The binder in this story covered a largely helical face of the C-terminal domain of glutathione S-transferase U11 from Arabidopsis thaliana, a surface where hydrophobic side chains lie beside acidic and basic ones. All the structures and binding outcomes described here were computed by a model, and none was measured at the bench.

The target sequence: DPFDRAVARFWDVYIDEHCFTSINGVAVAKGEENINAAIAKLEQCMALLEETFQECSKGRGFFGGENIGFIDIGFGSMLGPLTVLEKFTGVKFIHPENTPGLFHWADRFYAHEAVKPVMPDIEKLVQFARLKF

The starting design, an 86-residue minibinder: MTAEQEFYAAFLKRHDKVRAMIAAETSSEKKEWLMLRLARVKVKIAISAELTGDQELVNLYHDYMDKNDEETAKKFEDHVEMLINQ

A model of the two together, with the target as the first chain:
Amino acid sequence: DPFDRAVARFWDVYIDEHCFTSINGVAVAKGEENINAAIAKLEQCMALLEETFQECSKGRGFFGGENIGFIDIGFGSMLGPLTVLEKFTGVKFIHPENTPGLFHWADRFYAHEAVKPVMPDIEKLVQFARLKF
Amino acid sequence: MTAEQEFYAAFLKRHDKVRAMIAAETSSEKKEWLMLRLARVKVKIAISAELTGDQELVNLYHDYMDKNDEETAKKFEDHVEMLINQ
Repeated sequence: DPFDRAVARFWDVYIDEHCFTSINGVAVAKGEENINAAIAKLEQCMALLEETFQECSKGRGFFGGENIGFIDIGFGSMLGPLTVLEKFTGVKFIHPENTPGLFHWADRFYAHEAVKPVMPDIEKLVQFARLKF
Repeated sequence: MTAEQEFYAAFLKRHDKVRAMIAAETSSEKKEWLMLRLARVKVKIAISAELTGDQELVNLYHDYMDKNDEETAKKFEDHVEMLINQ
């Protein structure tokens, strides 16, 4: 339990410090070379999270196993921004072939009764992002 | 305390910490990044409130998301602060 809490806190920090920064890096990059480098960095974050999902879930539906846990909530809070980025770039960062665990996890996470009423409509997020830029 | 209550408490404290970081930050670029971080923390809080059954916080969150104005934002923020201080 204390070990599990330590692991969860590590990934929460990693997600906020590295994965979200990488999302924003793609969003602000100028020029094809810089955009491609930023995409590659974000893809590395996704690959690492895919490995972590396989290890933490232990064959269950969530990072927390049978139930939504700290990592699920942490990474889940980035799904809106990530989906907006996918629409603007045409790149899938959560991919059925490259990140199959995360791909199916995202469907389960969005469908969860505590998540569904909270998560914003993706099309509204896209429209909001276009208005801001 | 359940795991869900632990998540809720942790994210409530995170909200306070990020608000303090925003208040202390002098760079407008870095402040903007922190504000995006705070928005994600609010999502984490809302999910945790659903998991623990704190319907009052959930309702305040939805009012804020629907109206997106200073009054509803303040009500949400004041409630978060109250929960942190209990």

Three binder helices met the target, with the second supplying most of the contacts. Each variant was made from the working design, meaning the best one so far, and replaced it only if it was predicted to bind better.

The first variant, A46F+I47V, altered neighbors on helix 2. Ala46 had rested on target Val118, and Ile47 on target Ile73, Val115 and Val118. The model expected binding to fall steeply, and could no longer place the binder with confidence. Phenylalanine may have crowded a tight spot, or valine may have left a gap, but the two effects could not be separated.

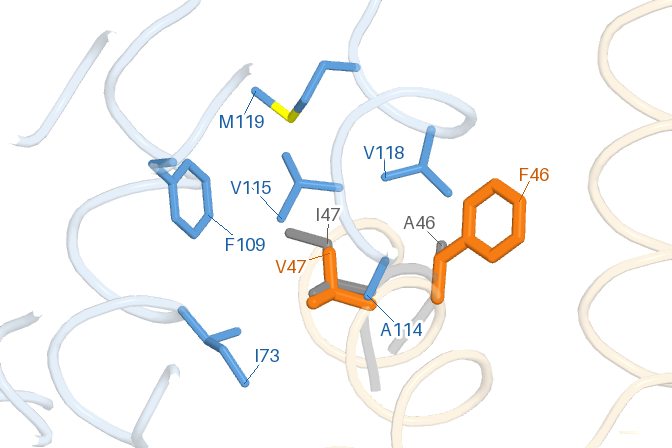
A46F+I47V near target Ile73, Val115 and Val118, with old side chains in gray, new ones in orange and target residues in blue. Throughout, dashed lines are the polar contacts of just the one model drawn; the text follows the consensus of the predictions, so the two can differ.

W33H put a smaller, more polar ring on helix 2, where Trp33 had touched target Asn24. The predicted effect was negligible. Histidine leaned on target Phe20 instead, and binder Arg37 lost its salt bridge to target Asp16. In this pose, the large ring apparently offered no special advantage.

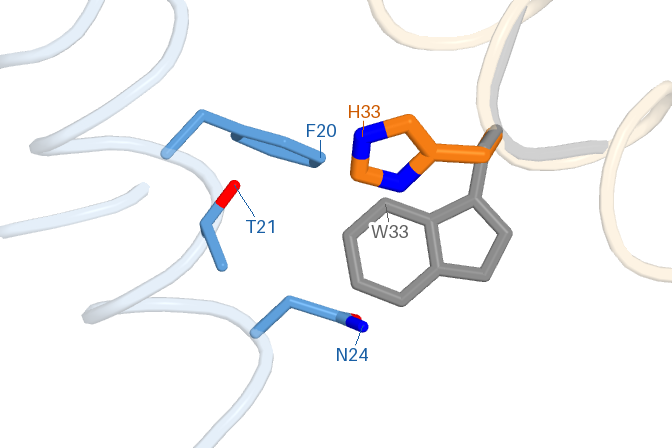
W33H beside target Phe20, Thr21 and Asn24.

Farther along helix 2, E50W replaced a glutamate lying against target Ala114 and Pro117. This was probably a worse binder, by the model's estimate. Tryptophan kept the alanine contact but traded the proline for target Glu113. A bulky, rigid ring may have fitted here less well than a flexible, charged side chain.

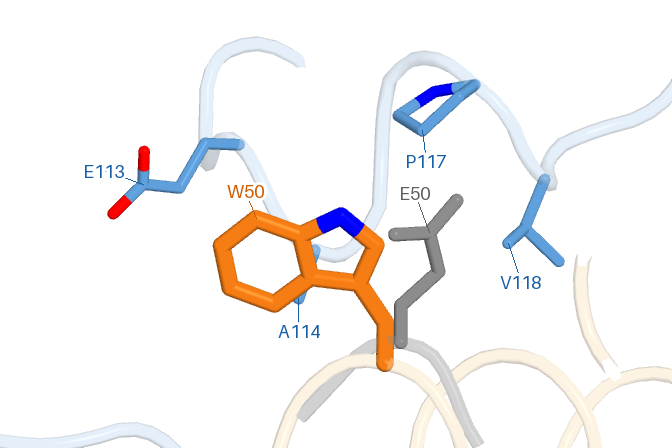
E50W with target Glu113, Ala114 and Pro117.

R40F removed a charge from the middle of helix 2, where Arg40 had formed a salt bridge with target Asp16 and touched target Phe20 and Ser77. It was a predicted gain for binding and became the working design. Phenylalanine settled against target Pro81, while binder Arg37 picked up target Phe20 and binder Glu32 paired with target Lys132. Arginine's long, positive side chain may have been a poor fit despite its salt bridge.

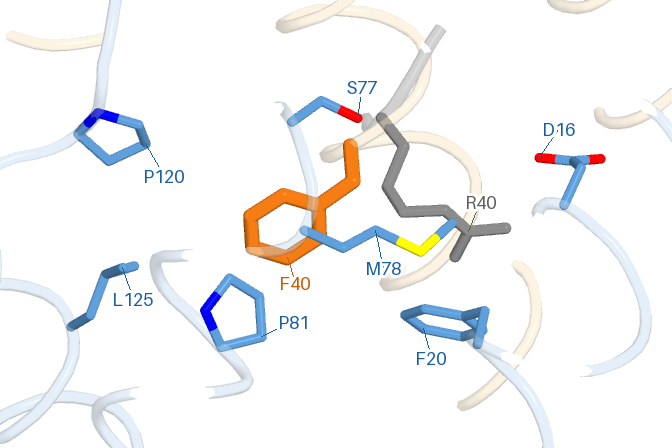
R40F among target Asp16, Phe20, Ser77 and Pro81.

R14H+K44H shortened two basic residues. Arg14, on helix 1, had paired with target Asp12 and Asp16, while Lys44, on helix 2, had contacted target Ile73, Gly74 and Ser77. The modelled grip loosened. His44 kept the lysine's contacts, but His14 offered only a hydrogen bond to target Asp16. Histidine is mostly uncharged at neutral pH, so the pair probably matched this acidic patch less well.

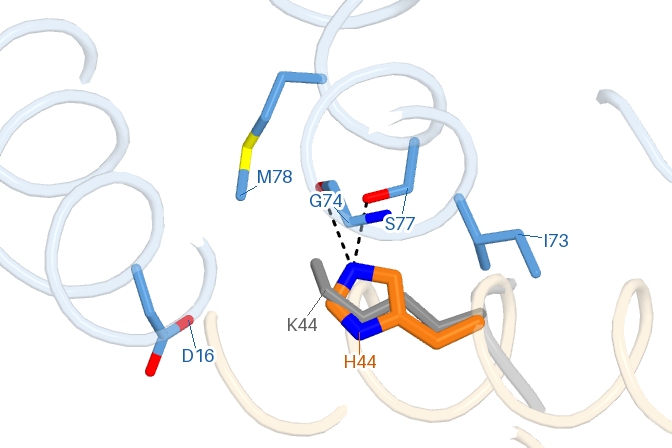
K44H near target Asp16, Ile73, Gly74 and Ser77.

R37F+M65V spanned helices 2 and 3. Arg37 had engaged target Asp16 and Phe20, and Met65 had met target Pro120 and Lys124. Once both substitutions were introduced, the design became a weaker binder in the prediction. The pose shifted, Phe37 lay against target Phe20, Ile23 and Pro81, and Val65 found no lasting partner. Losing the arginine's salt bridge was a plausible cost, though neither substitution was tested alone.

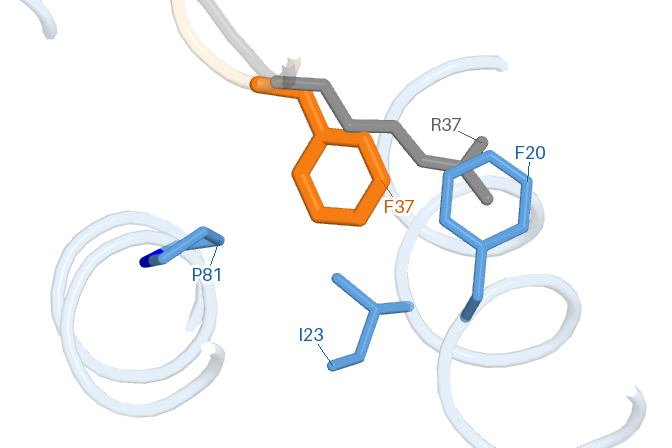
R37F with target Phe20, Ile23 and Pro81, the old binder overlaid on the new pose.

F11Q made a helix 1 position polar, replacing a phenylalanine that had nestled against target Phe70 and Ile73. The model expected binding to hold, so the working design kept Phe11. Glutamine formed a hydrogen bond with target Asp12, and binder Glu6 gained a salt bridge to target Arg9. The new polar contacts seemed to offset the lost hydrophobic ones.

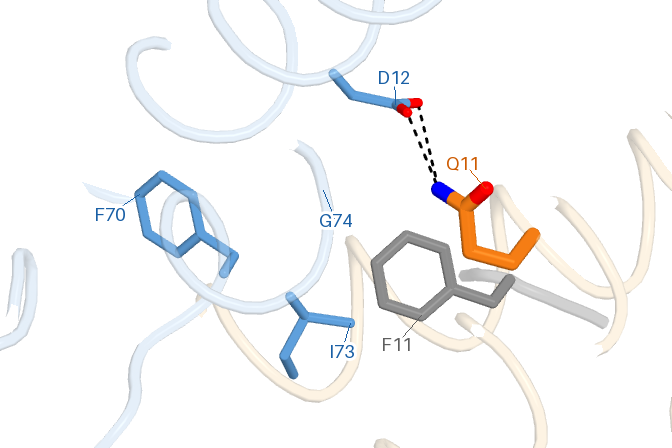
F11Q beside target Asp12, Phe70 and Ile73.

E29I changed a glutamate early in helix 2 that had no consistent contact with the target. It had essentially no effect on computed binding. Isoleucine only grazed target Ala27 and Val28. Binder Trp33 gained hydrophobic partners while helix 1 lost some around target Phe70, so gains and losses may have cancelled.

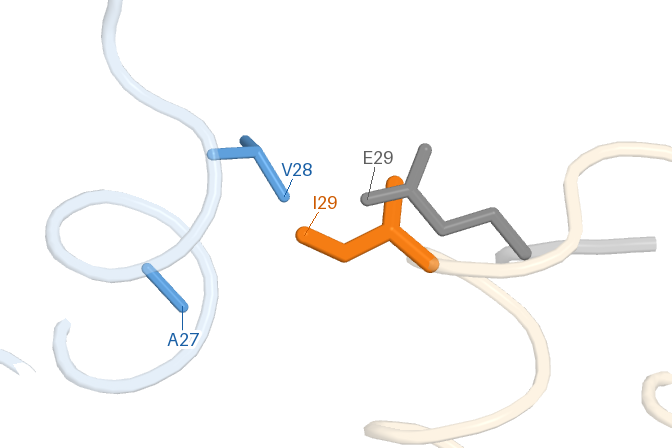
E29I near target Ala27 and Val28, the old binder overlaid on the new pose.

F40E exchanged the ring resting on target Pro81 for an acid. The prediction marked this as probably a neutral change. Glutamate touched target Phe20 and Pro81. Since such different side chains served about equally, the earlier gain at this position likely came more from removing arginine than from adding an aromatic ring.

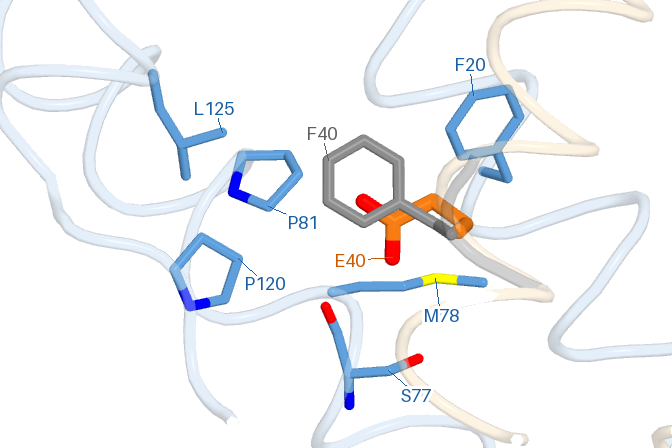
F40E among target Phe20, Ser77 and Pro81.

On helix 3, Y61D replaced a tyrosine that had pressed against target Val118 and hydrogen-bonded to its backbone. This was a predicted loss for binding. Aspartate made no lasting contact, and binder Met65 came away from target Pro120. The short acid presumably had neither the reach nor the broad surface that tyrosine used here.

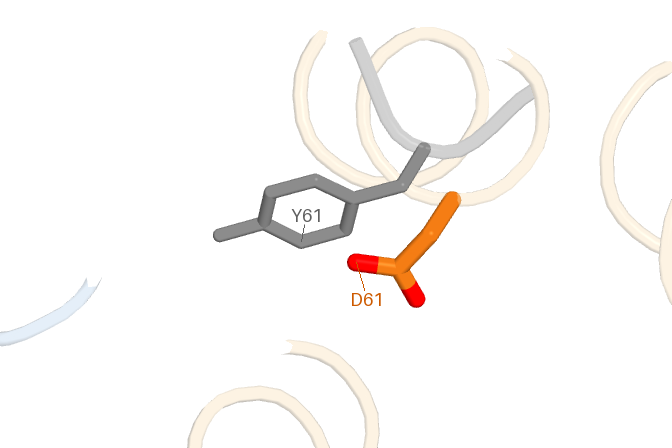
Y61D, with the old binder overlaid on the new pose and no target residue close enough to draw.

F11K put a positive charge where Phe11 had touched target Phe70 and Ile73. The binder's grip loosened in the model. Lysine formed a salt bridge with target Asp12, but binder Arg14 lost its own bridge to that residue. Lysine may therefore have given up hydrophobic packing merely to compete with a neighbor.

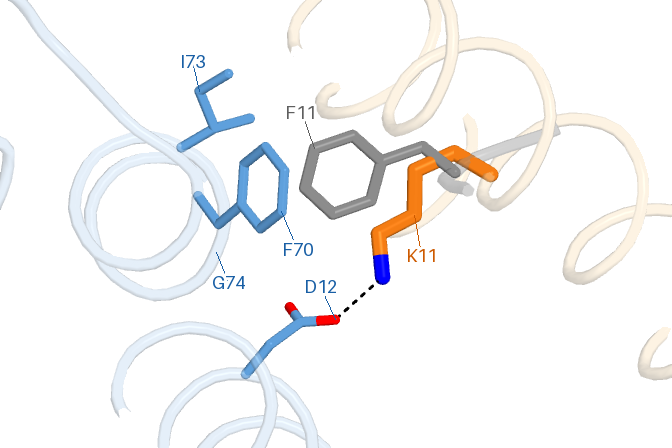
F11K beside target Asp12, Phe70 and Ile73.

M65A trimmed the helix 3 methionine, whose side chain had met target Pro120 and whose backbone had hydrogen-bonded to target Lys124. With alanine there, the design was predicted to bind neither more tightly nor more weakly. Both contacts disappeared, suggesting that they mattered little. That also pointed toward R37F as the costlier half of R37F+M65V, although valine need not behave like alanine.

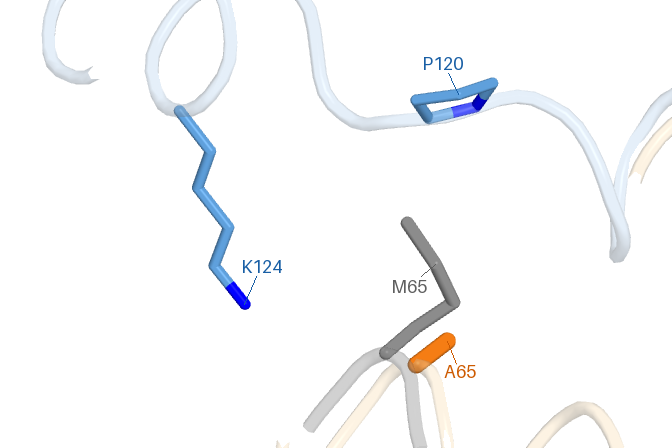
M65A with target Pro120 and Lys124.

L36Y+K44S enlarged one helix 2 residue and shrank another. Leu36 had touched target Phe20, and Lys44 had reached target Ile73, Gly74 and Ser77. The model expected binding to stay level. Tyrosine found target Pro81 and Phe128, while serine retained only the hydrogen bond to target Ser77. One substitution may have compensated for the other, or both may have been harmless.

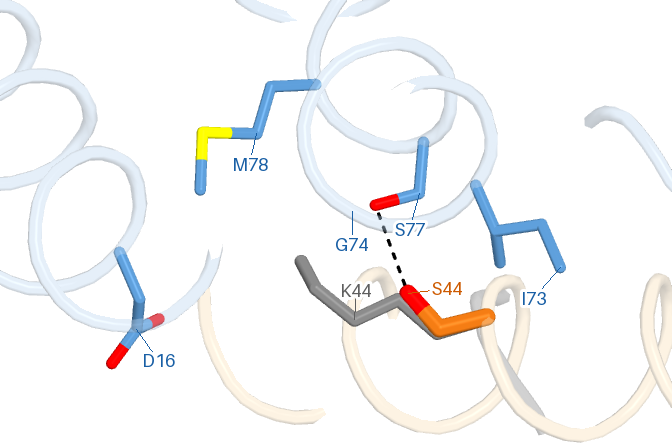
K44S near target Ile73, Gly74 and Ser77.

S48L placed a larger, hydrophobic residue on helix 2, where Ser48 had only brushed target Ile73. The prediction was favorable, and S48L joined R40F in the working design. Leucine itself had no consistent target partner, so its contacts did not explain the gain. The pose shifted, however, pairing binder Glu6 with target Arg9 and bringing binder Glu29 to target Val28 and Lys30. Leucine may have acted indirectly, by changing how the helices sat.

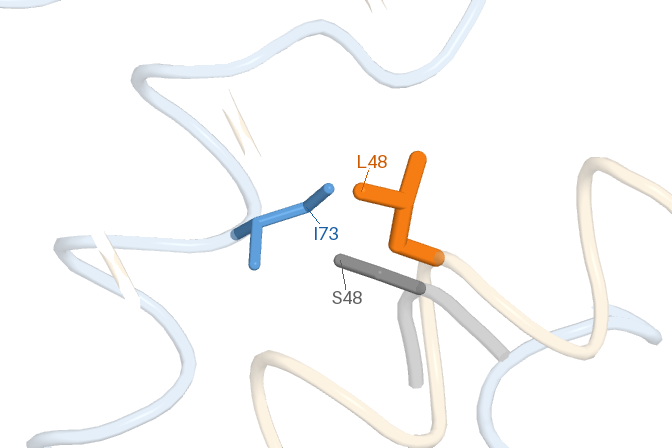
S48L beside target Ile73.

F11Q+F40A removed two aromatic rings. Phe11 still lay on target Phe70 and Ile73, while Phe40 by now touched target Ser77, Gly80, Pro81, Met119, Pro120 and Leu125. The model judged this probably a better binder, and both substitutions were carried forward. Gln11 hydrogen-bonded to target Asp12, and Ala40 sat against target Phe20 and Ser77. Binder Phe7 and Leu48 also picked up target Ile73 and Phe70, respectively. Less bulk may have let the helices settle more comfortably, but neither substitution was isolated in this background.

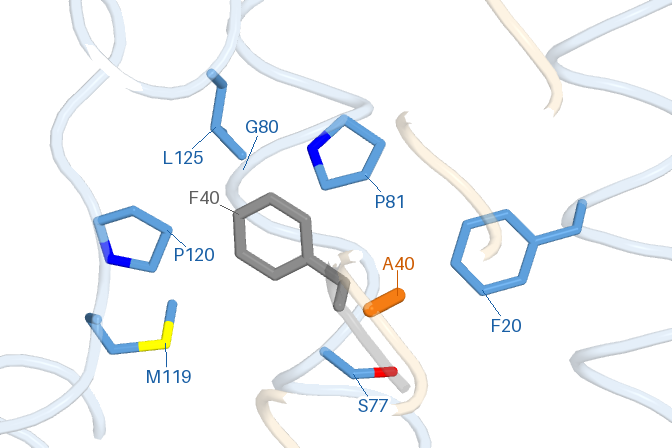
F40A among target Phe20, Ser77, Pro81, Pro120 and Leu125.

W33F reduced a tryptophan that had come to lie among target Ile23, Ala27, Val84, Leu85, Phe88 and Leu131. The substitution was computed to be binding-neutral. Phenylalanine kept all of those partners except Val84, so a smaller hydrophobic ring seemed sufficient for this patch.

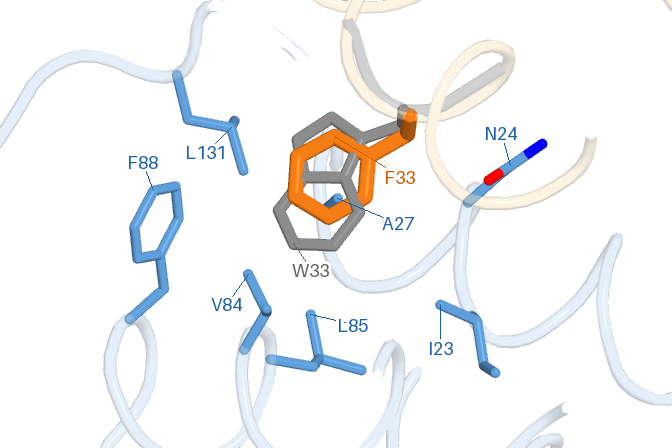
W33F with target Ile23, Ala27, Val84, Leu85, Phe88 and Leu131.

E6G stripped the side chain from a helix 1 glutamate that had formed salt bridges with target Arg5 and Arg9. The predicted hold on the target slackened. Glycine maintained no contact of its own. The lost charge pairing was the likely reason, and glycine's tendency to destabilize helices may have added to it.

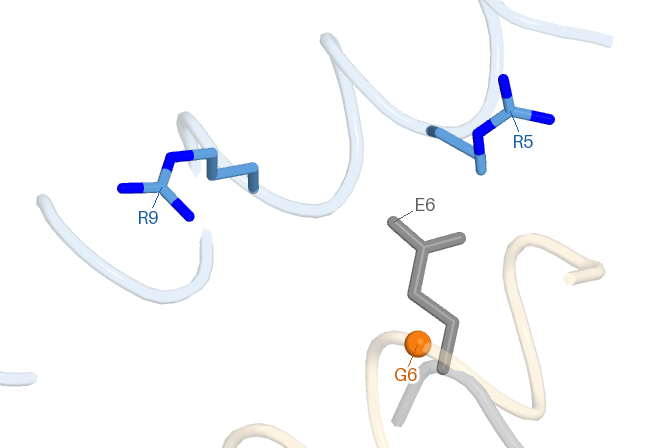
E6G beside target Arg5 and Arg9.

In R14L+L36I, the outgoing arginine had paired with target Asp12 and Asp16, and the outgoing leucine had touched target Pro81, Val84, Leu125, Ala129 and Leu131. With both replaced, predicted binding was neither tighter nor weaker. Leu14 rested against target Asp16, and Ile36 kept target Pro81, Ala129 and Leu131. The arginine's salt bridges appeared dispensable here, perhaps because binder Arg37 and Lys44 served the same acids.

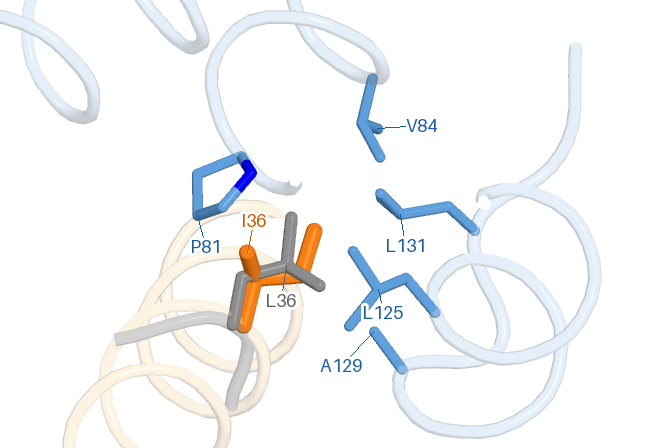
L36I among target Pro81, Val84, Leu125, Ala129 and Leu131.

M1V+E32H changed the binder's first residue, whose backbone had hydrogen-bonded to target Arg5, and a helix 2 glutamate lying along target Ala129, Arg130 and Leu131. The model's verdict was a probably neutral change. Valine kept the hydrogen bond, which needed no particular side chain. Histidine only skimmed target Phe128, and binder Asp66 lost its salt bridge to target Lys124, suggesting that the vanished contacts had contributed little.

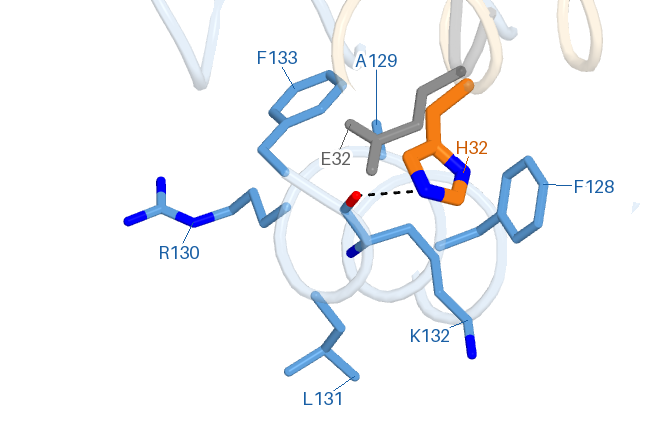
E32H near target Phe128, Ala129, Arg130 and Leu131.

The best design overall was thus the one produced by F11Q+F40A. It differed from the start by F11Q+R40A+S48L and was predicted to bind far better, with a confidently modelled interface.

Its sequence: MTAEQEFYAAQLKRHDKVRAMIAAETSSEKKEWLMLRLAAVKVKIAILAELTGDQELVNLYHDYMDKNDEETAKKFEDHVEMLINQ

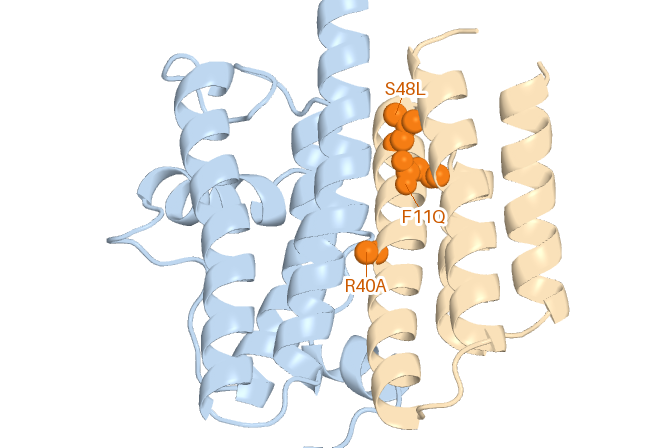
The whole final complex, with the target in pale blue, the binder in pale orange and the side chains of F11Q+R40A+S48L as orange spheres.

Taken together, the predictions favored a binder whose second helix laid hydrophobic side chains along this target. An aromatic residue at binder position 33, tryptophan or phenylalanine, suited the patch around target Ile23, Leu85 and Phe88, and leucine or isoleucine at 36 suited target Pro81. Binder Ala46 and Ile47 fitted the surface formed by target Ile73, Val115 and Val118, with binder Tyr61 reaching the last of these from helix 3. Position 40 did better without arginine and needed no more than alanine, while leucine was preferred to serine at 48.

Around that core, the predictions favored complementary polar groups: binder Glu6 facing target Arg5 and Arg9, and binder Gln11, Arg37 and Lys44 facing the acidic patch of target Asp12 and Asp16. Not every contact was essential, since binder positions 1, 32 and 65 tolerated change, as did 14 and 44 in some combinations. The substitutions to avoid, by the model's account, were glycine at 6, lysine at 11, tryptophan at 50 and aspartate at 61, along with the pairs R14H+K44H, R37F+M65V and, above all, A46F+I47V.